The site on the UPF0235 protein B6U94_03665, from Thermoprotei, poses a mixed chemical problem. An exposed strand edge offers backbone groups for hydrogen bonding, while the neighbouring helices present aromatic and aliphatic side chains bordered by charges. A binder, here a nanobody, must satisfy the polar groups and cover the nonpolar ones in a single pose.

Target sequence: MYKYPIEETRGGVILRISVRTEHVEEKLALEGDSFVFYTPEPPIKGRANAALIRFLHRLFGISTSKIDIIHGVRSKNKIVILRGVSPELITSKIKALFEG

Starting nanobody sequence: QVQLQESGGGLVQAGGSLRLSCAASGRTSGIEATAWFRQTPGKEREFVAAINFDFNLYLYADSVKGRLTISRGNAKNTVSLQMNVLKPDDTAVYYCAARLYINRKNYGYWGQGTQVTVSS

Co-folded model of the target and the binder:
Amino acid sequence: MYKYPIEETRGGVILRISVRTEHVEEKLALEGDSFVFYTPEPPIKGRANAALIRFLHRLFGISTSKIDIIHGVRSKNKIVILRGVSPELITSKIKALFEG
Amino acid sequence: QVQLQESGGGLVQAGGSLRLSCAASGRTSGIEATAWFRQTPGKEREFVAAINFDFNLYLYADSVKGRLTISRGNAKNTVSLQMNVLKPDDTAVYYCAARLYINRKNYGYWGQGTQVTVSS
Repeated sequence: MYKYPIEETRGGVILRISVRTEHVEEKLALEGDSFVFYTPEPPIKGRANAALIRFLHRLFGISTSKIDIIHGVRSKNKIVILRGVSPELITSKIKALFEG
Repeated sequence: QVQLQESGGGLVQAGGSLRLSCAASGRTSGIEATAWFRQTPGKEREFVAAINFDFNLYLYADSVKGRLTISRGNAKNTVSLQMNVLKPDDTAVYYCAARLYINRKNYGYWGQGTQVTVSS
């Protein structure tokens, strides 16, 4: 069974995400104990961060106003909070995409 | 109906590399996700990696982190598994499997499997 690297917090769910900029395509890889986000965006002026937030909005259906990078804004390794959602909602979405 | 055919298995020394390929034919437009599984005799089938094509979301088992990479192949209906830094524990029959939009409960279509043997 899949191991989902998500953490519950009082205000929602925490994701730990490593970002790879200047990649040929945009994708998210869920590797057991971590997320890796790939983006064509350069590592400048929050462009990779904005791309990550839009990607998570599309993937989980959560308003961008409820998605914040709370650590690592200027780092490859980021901590992202998804506010107002449960770990079960997030894991259910991922399971539906791979398991049904 | 979808048919899947794996290729690229074989014998390789520990530390070596192989590239597996999964070619899909038939009504391939309905494929939502493609995954690799592996199985050794006497053990249950183990998930390795998958792509969900709608969200471009990639999933890897913890046991293969950083060594095995699933990707879209050059041909439209092909998925690859690049296997690097192989260990004897990676020895198994590798299966490609597909899940269709119309049956989202499980992976309903499977290839015949390709043997990967990693010698020490």

Residues are numbered sequentially along each chain, without an antibody numbering scheme. All structures and affinity changes are computational predictions, not measurements.

In the starting model, binder N56, Y58 and Y60 pair their backbone with the target strand at L28 and L30. Binder F55, L57 and L59 face a nonpolar surface that includes target L59, L97 and F98, and CDR3 reaches the end of the target's last helix. Each trial edits the best design so far, the incumbent, and is compared with it.

## Trial 1: I51F

I51F is expected to reduce affinity sharply. Binder I51, in CDR2, only grazes target F98, and with phenylalanine the model finds no reliable placement for the nanobody. So marginal a contact does not explain the loss. This position usually faces into the nanobody fold, so a larger ring may displace the adjacent residues that do meet the target. The edit is discarded.

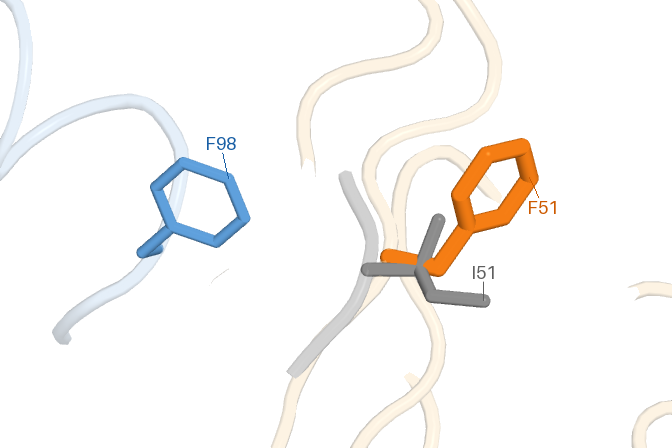
I51F beside target F98, with the old side chain in gray, the new one in orange and target residues in blue. These views use one predicted model apiece and draw its polar contacts as dashes; the text goes by what most predictions agree on, which may be fewer bonds.

## Trial 2: K105G

With K105G, affinity is expected to stay about the same. The CDR3 lysine brushes target E99 and G100, and glycine retains a faint contact with E99. Although a lysine near a glutamate might suggest a salt bridge, none is modelled, so removing the charge presumably costs little. The incumbent keeps K105.

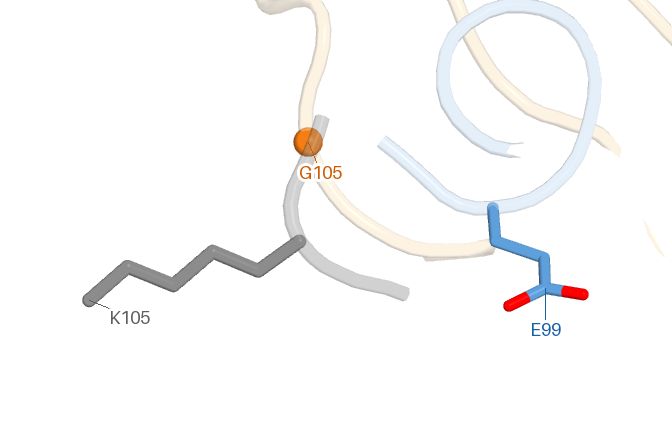
K105G near target E99.

## Trial 3: F55L+R99K

A large reduction in affinity is expected from F55L+R99K. Binder F55, in CDR2, rests against target R58, L59, K93 and L97. Binder R99, in CDR3, hydrogen-bonds to the backbone of target A96 and L97 and lies against F98 and E99. The variant has no dependable pose. Leucine lacks the flat ring and lysine lacks arginine's spread of hydrogen-bond donors, but this trial cannot separate their effects. Neither edit is kept.

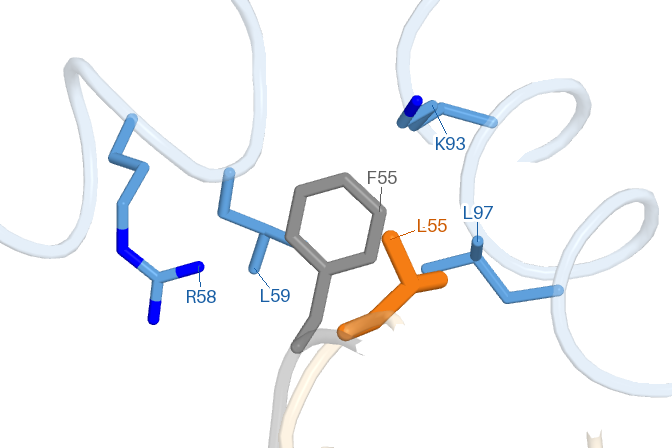
F55L among target R58, L59, K93 and L97, with the variant overlaid on the earlier design's pose.

## Trial 4: L59Y+R99M

L59Y+R99M is expected to reduce affinity greatly. Binder L59, in CDR2, fits among target Y2, L30 and F98, a nonpolar setting to which tyrosine brings extra bulk and a hydroxyl. Methionine at binder position 99 cannot make arginine's side-chain hydrogen bonds. No clear binding mode emerges, and either change could be responsible. The pair is rejected.

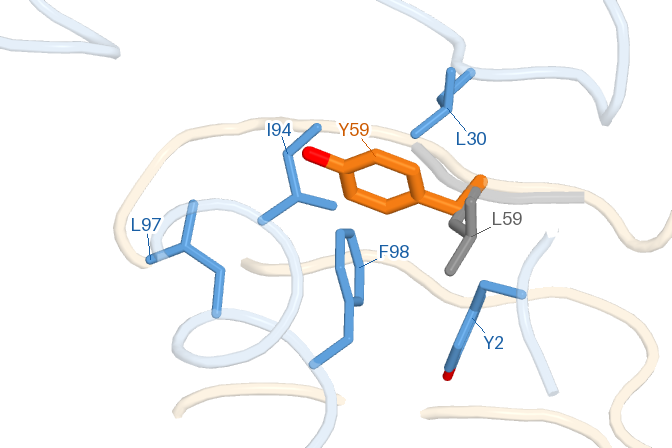
L59Y near target Y2, L30, I94, L97 and F98, with the variant superposed on the earlier design's pose.

## Trial 5: Y58K

Affinity is expected to fall steeply with Y58K. Binder Y58, in CDR2, pairs its backbone with target L28 and L30 and lays its ring across K27 and A29. Lysine could in principle keep the backbone bonds, yet the complex is no longer modelled with confidence. The likely costs are the loss of a broad packing surface over the strand and a positive charge next to target K27. Tyrosine stays.

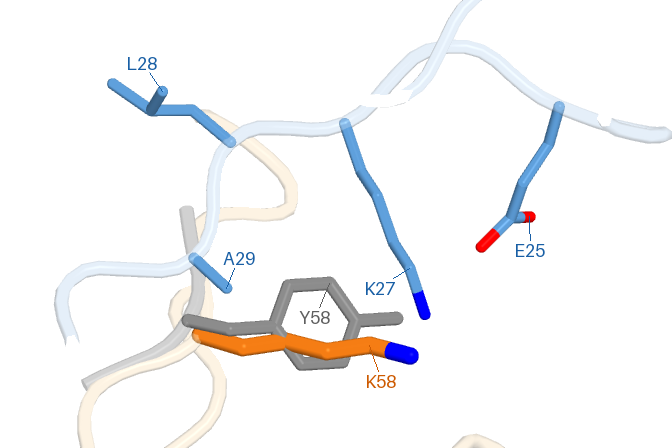
Y58K beside target E25, K27, L28 and A29, with the variant placed on the earlier design's pose.

## Trial 6: D54Y+F55R

Together, D54Y+F55R are expected to reduce affinity. Binder D54, in CDR2, has no consistent contact with the target, whereas F55 covers target L59 and L97 between R58 and K93. Arginine would bring a positive charge to a patch already flanked by basic residues. That is a plausible liability, but the variant's pose is uncertain and an effect of D54Y on the loop cannot be excluded. Both edits are dropped.

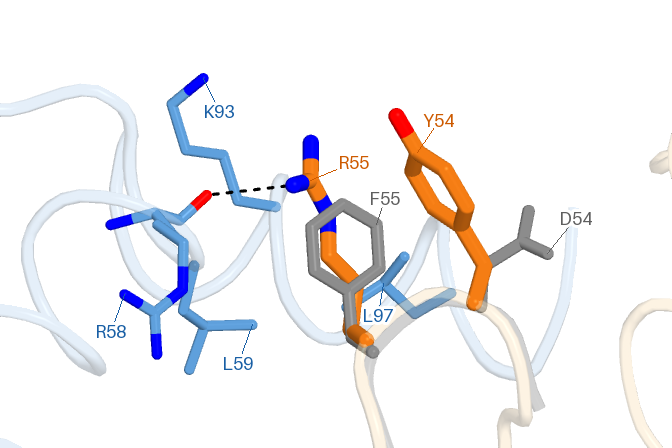
F55R and D54Y, shown with target R58, L59, K93 and L97.

## Trial 7: F55L

On its own, F55L is expected to reduce affinity severely. The phenylalanine's packing against target R58, L59, K93 and L97 gives way to a complex with no settled pose. This edit is therefore sufficient for a loss like that in trial 3, which leaves the effect of R99K unknown. Hydrophobicity alone seems inadequate here: a flat ring probably spans the target's leucines and the aliphatic stems of its basic residues better than leucine can. F55 is retained.

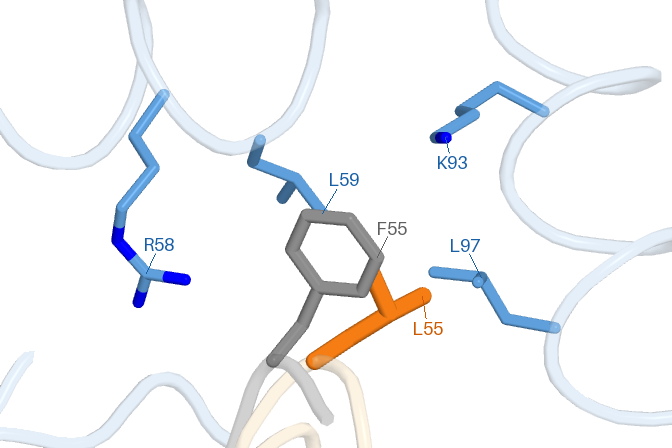
F55L with target R58, L59, K93 and L97, the variant being overlaid on the earlier design's pose.

## Trial 8: L59Y+R99Y

For L59Y+R99Y, the expectation is a major reduction in affinity. One tyrosine replaces the leucine lying against target Y2, L30 and F98, and the other replaces the arginine that reaches the backbone of target A96 and L97. The model cannot place the variant reliably. Rigid rings may fit poorly at either position, and because L59Y is shared with trial 4, neither trial shows what replacing binder R99 alone would do. The incumbent is unchanged.

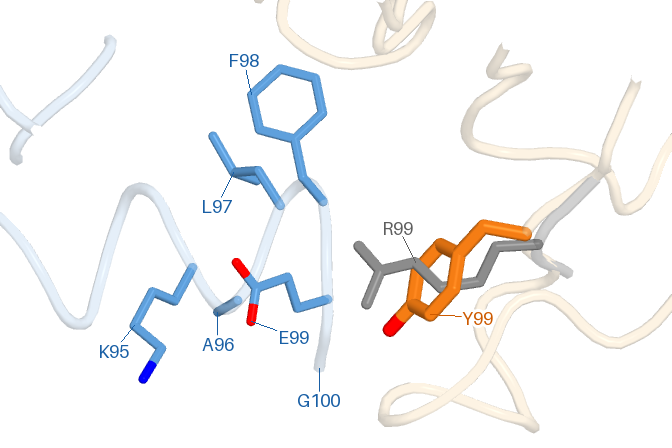
R99Y near target A96, L97, F98 and E99, with the variant superposed on the earlier design's pose.

## Trial 9: A33V

A33V is expected to enhance affinity. Binder A33, in CDR1, makes only a glancing contact with target L97, and valine extends this to F98, though still lightly. Its added methyl groups plausibly fill a little space at the rim of the nonpolar patch without introducing a polar group that needs a partner. The change in contacts is small and may not be the whole explanation. The A33V design becomes the incumbent.

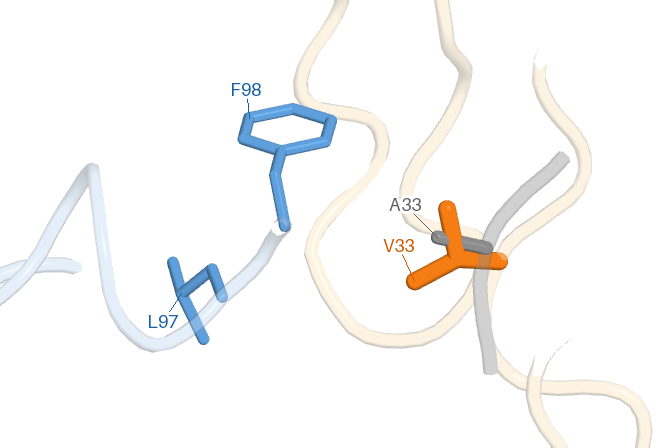
A33V next to target L97 and F98.

## Trial 10: N56V

N56V is expected to bring a large reduction in affinity. Binder N56, in CDR2, hydrogen-bonds to the backbone of target E26, lies against K27 and pairs its own backbone with L28. With valine, no trustworthy pose remains. A nonpolar side chain branched close to the backbone may be ill suited to the local conformation where the loop joins the target strand. The edit is not adopted.

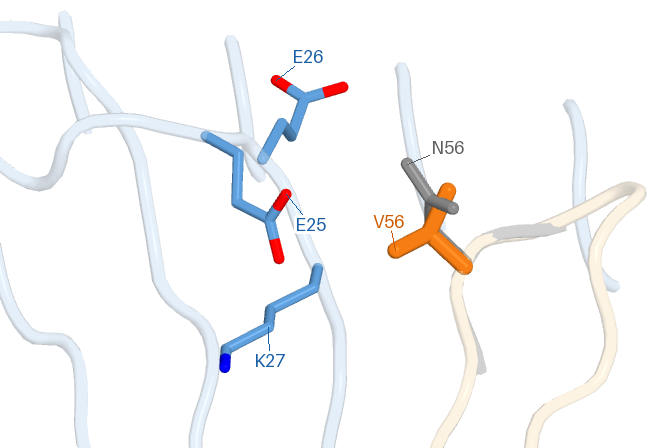
N56V alongside target E25, E26 and K27.

## Trial 11: F55L+N106Q

Affinity is expected to drop markedly under F55L+N106Q. In the incumbent, binder F55 lies on target R58, L59 and L97, while N106 in CDR3 just reaches target E99. The variant's placement is unresolved. F55L alone gives a similar result in trial 7, so loss of the ring is the probable cause, and the longer amide at position 106 cannot be judged separately. Neither edit carries forward.

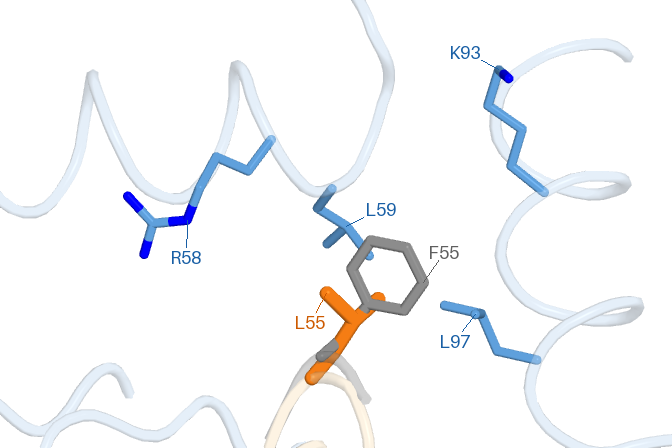
F55L facing target R58, L59, K93 and L97.

## Trial 12: N56G+K105G

The combination N56G+K105G is expected to reduce affinity heavily. Glycine at binder position 56 removes the side chain next to target E26 and K27, while binder K105 has no persistent target contact to lose. The model reaches no firm pose. Since K105G is neutral on the starting design, suspicion falls on N56G, which may leave the start of the strand pairing too flexible, although that edit is not isolated. Both are discarded.

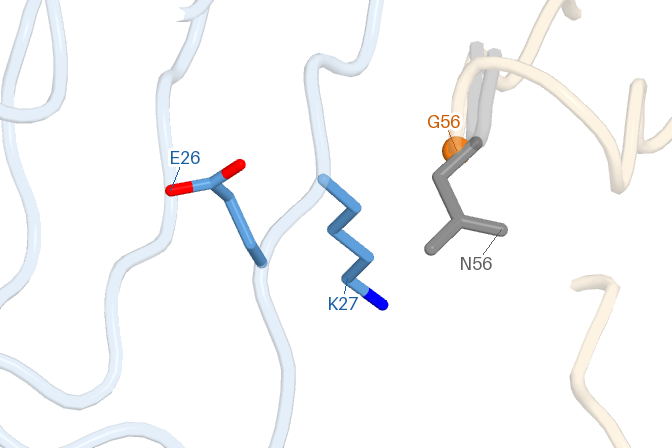
N56G by target E26 and K27.

## Trial 13: N52L

A pronounced reduction in affinity is expected for N52L. Binder N52, in CDR2, hydrogen-bonds to the backbone of target L97 and nestles against L97 and F98. The leucine variant cannot be positioned with confidence. Leucine is similar in size and might seem suited to such nonpolar neighbours, but it would cover a backbone group at the helix end without offering it a hydrogen bond. Asparagine remains.

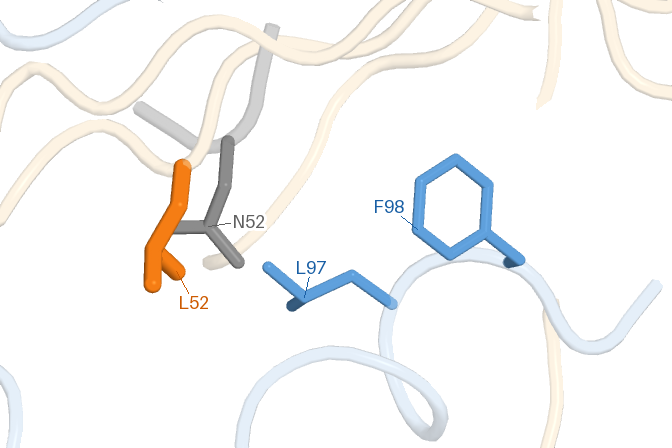
N52L against target L97 and F98.

## Trial 14: N56D

N56D is expected to leave affinity essentially unchanged. Aspartate preserves the packing on target K27 and the backbone pairing with L28, but loses the hydrogen bond to the backbone of E26. That bond thus appears dispensable, or is offset by placing a negative charge near target K27. Taken with the valine and glycine variants, this suggests that the position needs the short, polar shape common to asparagine and aspartate. The incumbent keeps N56.

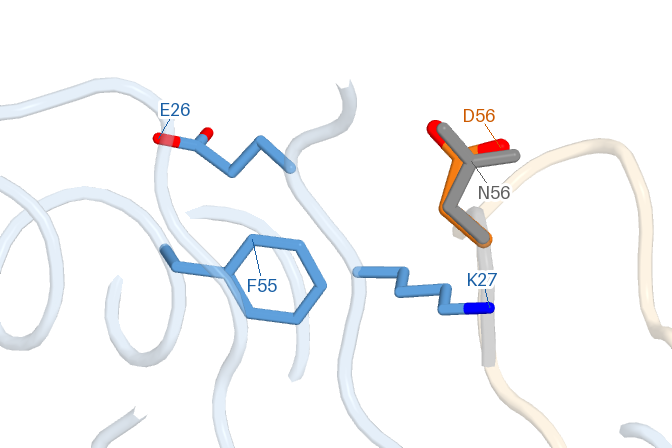
N56D with target E26, K27 and F55.

## Trial 15: R99W

With R99W, affinity is expected to decline. Arginine hydrogen-bonds to the backbone of target A96 and L97 and packs against F98, whereas tryptophan merely skims F98. Binder Y107 also loses its hydrogen bond to the backbone of target F98, although binder V33 settles more closely on that residue. The bulky indole appears to fit the helix end poorly and to disturb the neighbouring part of CDR3. The edit is rejected.

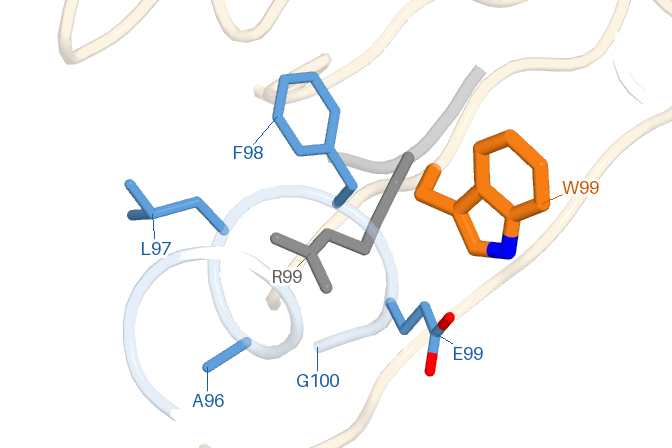
R99W near target A96, L97, F98, E99 and G100.

## Trial 16: F55E+L59Y

F55E+L59Y is expected to reduce affinity by a wide margin. The edits remove the binder's ring from target R58, L59 and L97 and enlarge the residue facing target Y2, L30 and F98. No convincing pose results. Glutamate could in principle pair with target R58, but it would also set a charge against the target's leucines. The shares of the two edits are unknown, and neither is kept.

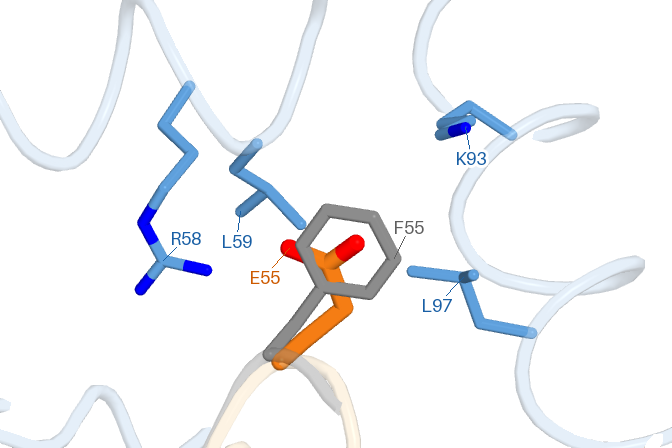
F55E among target R58, L59, K93 and L97, with the variant placed on the earlier design's pose.

## Trial 17: Y58D

A reduction in affinity is expected with Y58D. In the incumbent, binder Y58 hydrogen-bonds to target E25 and covers K27 and A29. Aspartate keeps the backbone pairing with L28 and L30 and the contact with A29, and it forms a salt bridge with K27, but the bond to E25 disappears. Elsewhere, binder L57 loses its packing on target L59, while V33 closes on target F98.

An exposed salt bridge apparently does not compensate for the ring and its hydroxyl. The milder loss than with lysine is consistent with target K27 favouring a negative neighbour over a positive one. Y58 is retained.

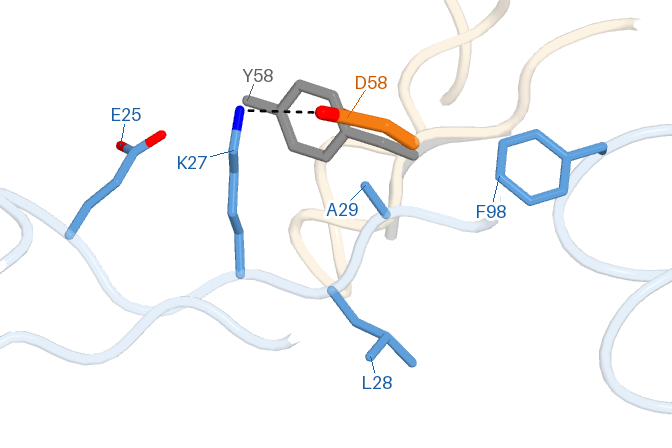
Y58D with target E25, K27, L28, A29 and F98.

## Trial 18: L100V+N106G

L100V+N106G is expected to enhance affinity greatly. Both edits lie in CDR3, and binder position 100 has no lasting target contact as either leucine or valine. At position 106, asparagine's light touch on target E99 becomes a backbone-to-backbone hydrogen bond from glycine. Binder V33 now packs on target F98, and binder R99 rests on target E99 while giving up its hydrogen bonds to A96 and L97.

Glycine may let the loop adopt a conformation that brings its backbone to the target, and valine may help shape that loop, but neither edit is tested alone. The result also suggests that the arginine's original hydrogen bonds are not essential. This design becomes the incumbent.

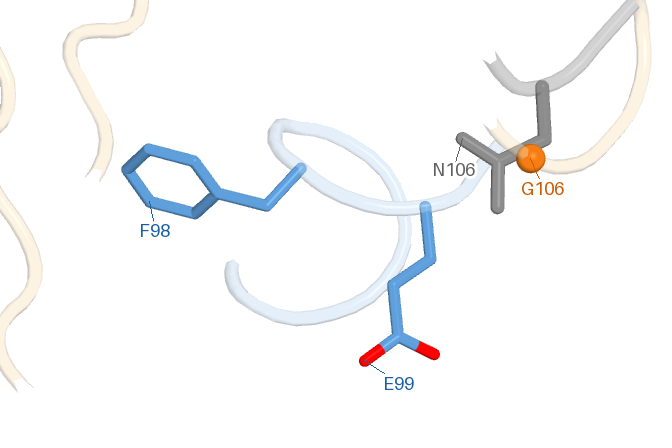
N106G beside target F98 and E99.

## Trial 19: L59Y

Made singly, L59Y is expected to reduce affinity. Tyrosine keeps leucine's contacts with target Y2, L30 and F98, and adds packing on Y4 and a hydrogen bond to the backbone of K3. These added contacts do not explain the loss; the larger ring may crowd a space that leucine already fills well. The direction agrees with the earlier pairs containing L59Y, though those are made on different backgrounds. The incumbent stands.

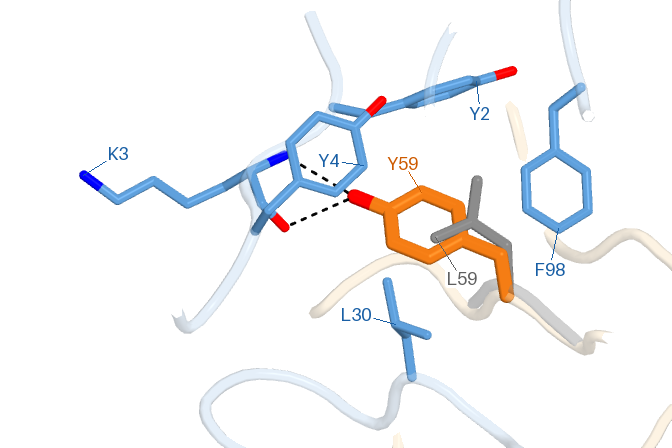
L59Y among target Y2, K3, Y4, L30 and F98.

## The final design

The best design is that of trial 18, which carries A33V+L100V+N106G. It is expected to have much higher affinity than the starting nanobody, and its interface is modelled with confidence.

Final nanobody sequence: QVQLQESGGGLVQAGGSLRLSCAASGRTSGIEVTAWFRQTPGKEREFVAAINFDFNLYLYADSVKGRLTISRGNAKNTVSLQMNVLKPDDTAVYYCAARVYINRKGYGYWGQGTQVTVSS

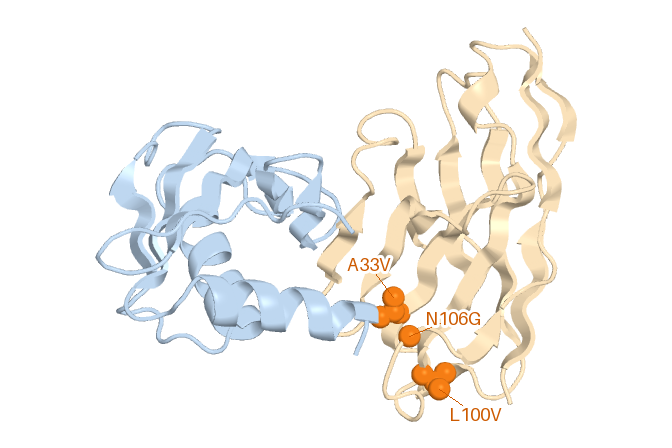
The whole final complex, with the target in pale blue, the binder in pale orange and side chains that differ from the start as orange spheres.

## What the predictions favor

The predictions favor a binder that pairs with the target strand at L28 and L30 through its own positions 56, 58 and 60, while enclosing target F98 with V33, A50, N52, L57 and L59. Within this core, binder position 55 is best served by phenylalanine, 58 by tyrosine and 59 by leucine. Position 56 accepts asparagine or aspartate, position 52 favors asparagine for its bond to the backbone of target L97, and position 51 favors isoleucine over a ring.

The predicted gains lie around the end of the target's last helix. They come from valine at binder position 33 and from V100 together with G106, in a CDR3 where G106 and Y107 hydrogen-bond to the backbone of target E99 and F98. Arginine is preferred to tryptophan at binder position 99, and the side chain at 105 appears to matter little.

The changes to avoid are extra aromatic bulk at binder positions 51, 59 and 99, nonpolar replacements at 52 and 56, and loss of the rings at 55 and 58. On this target, a new salt bridge or a longer list of contacts does not ensure higher predicted affinity, and the models favor preserving the CDR2 fit while making small adjustments around it.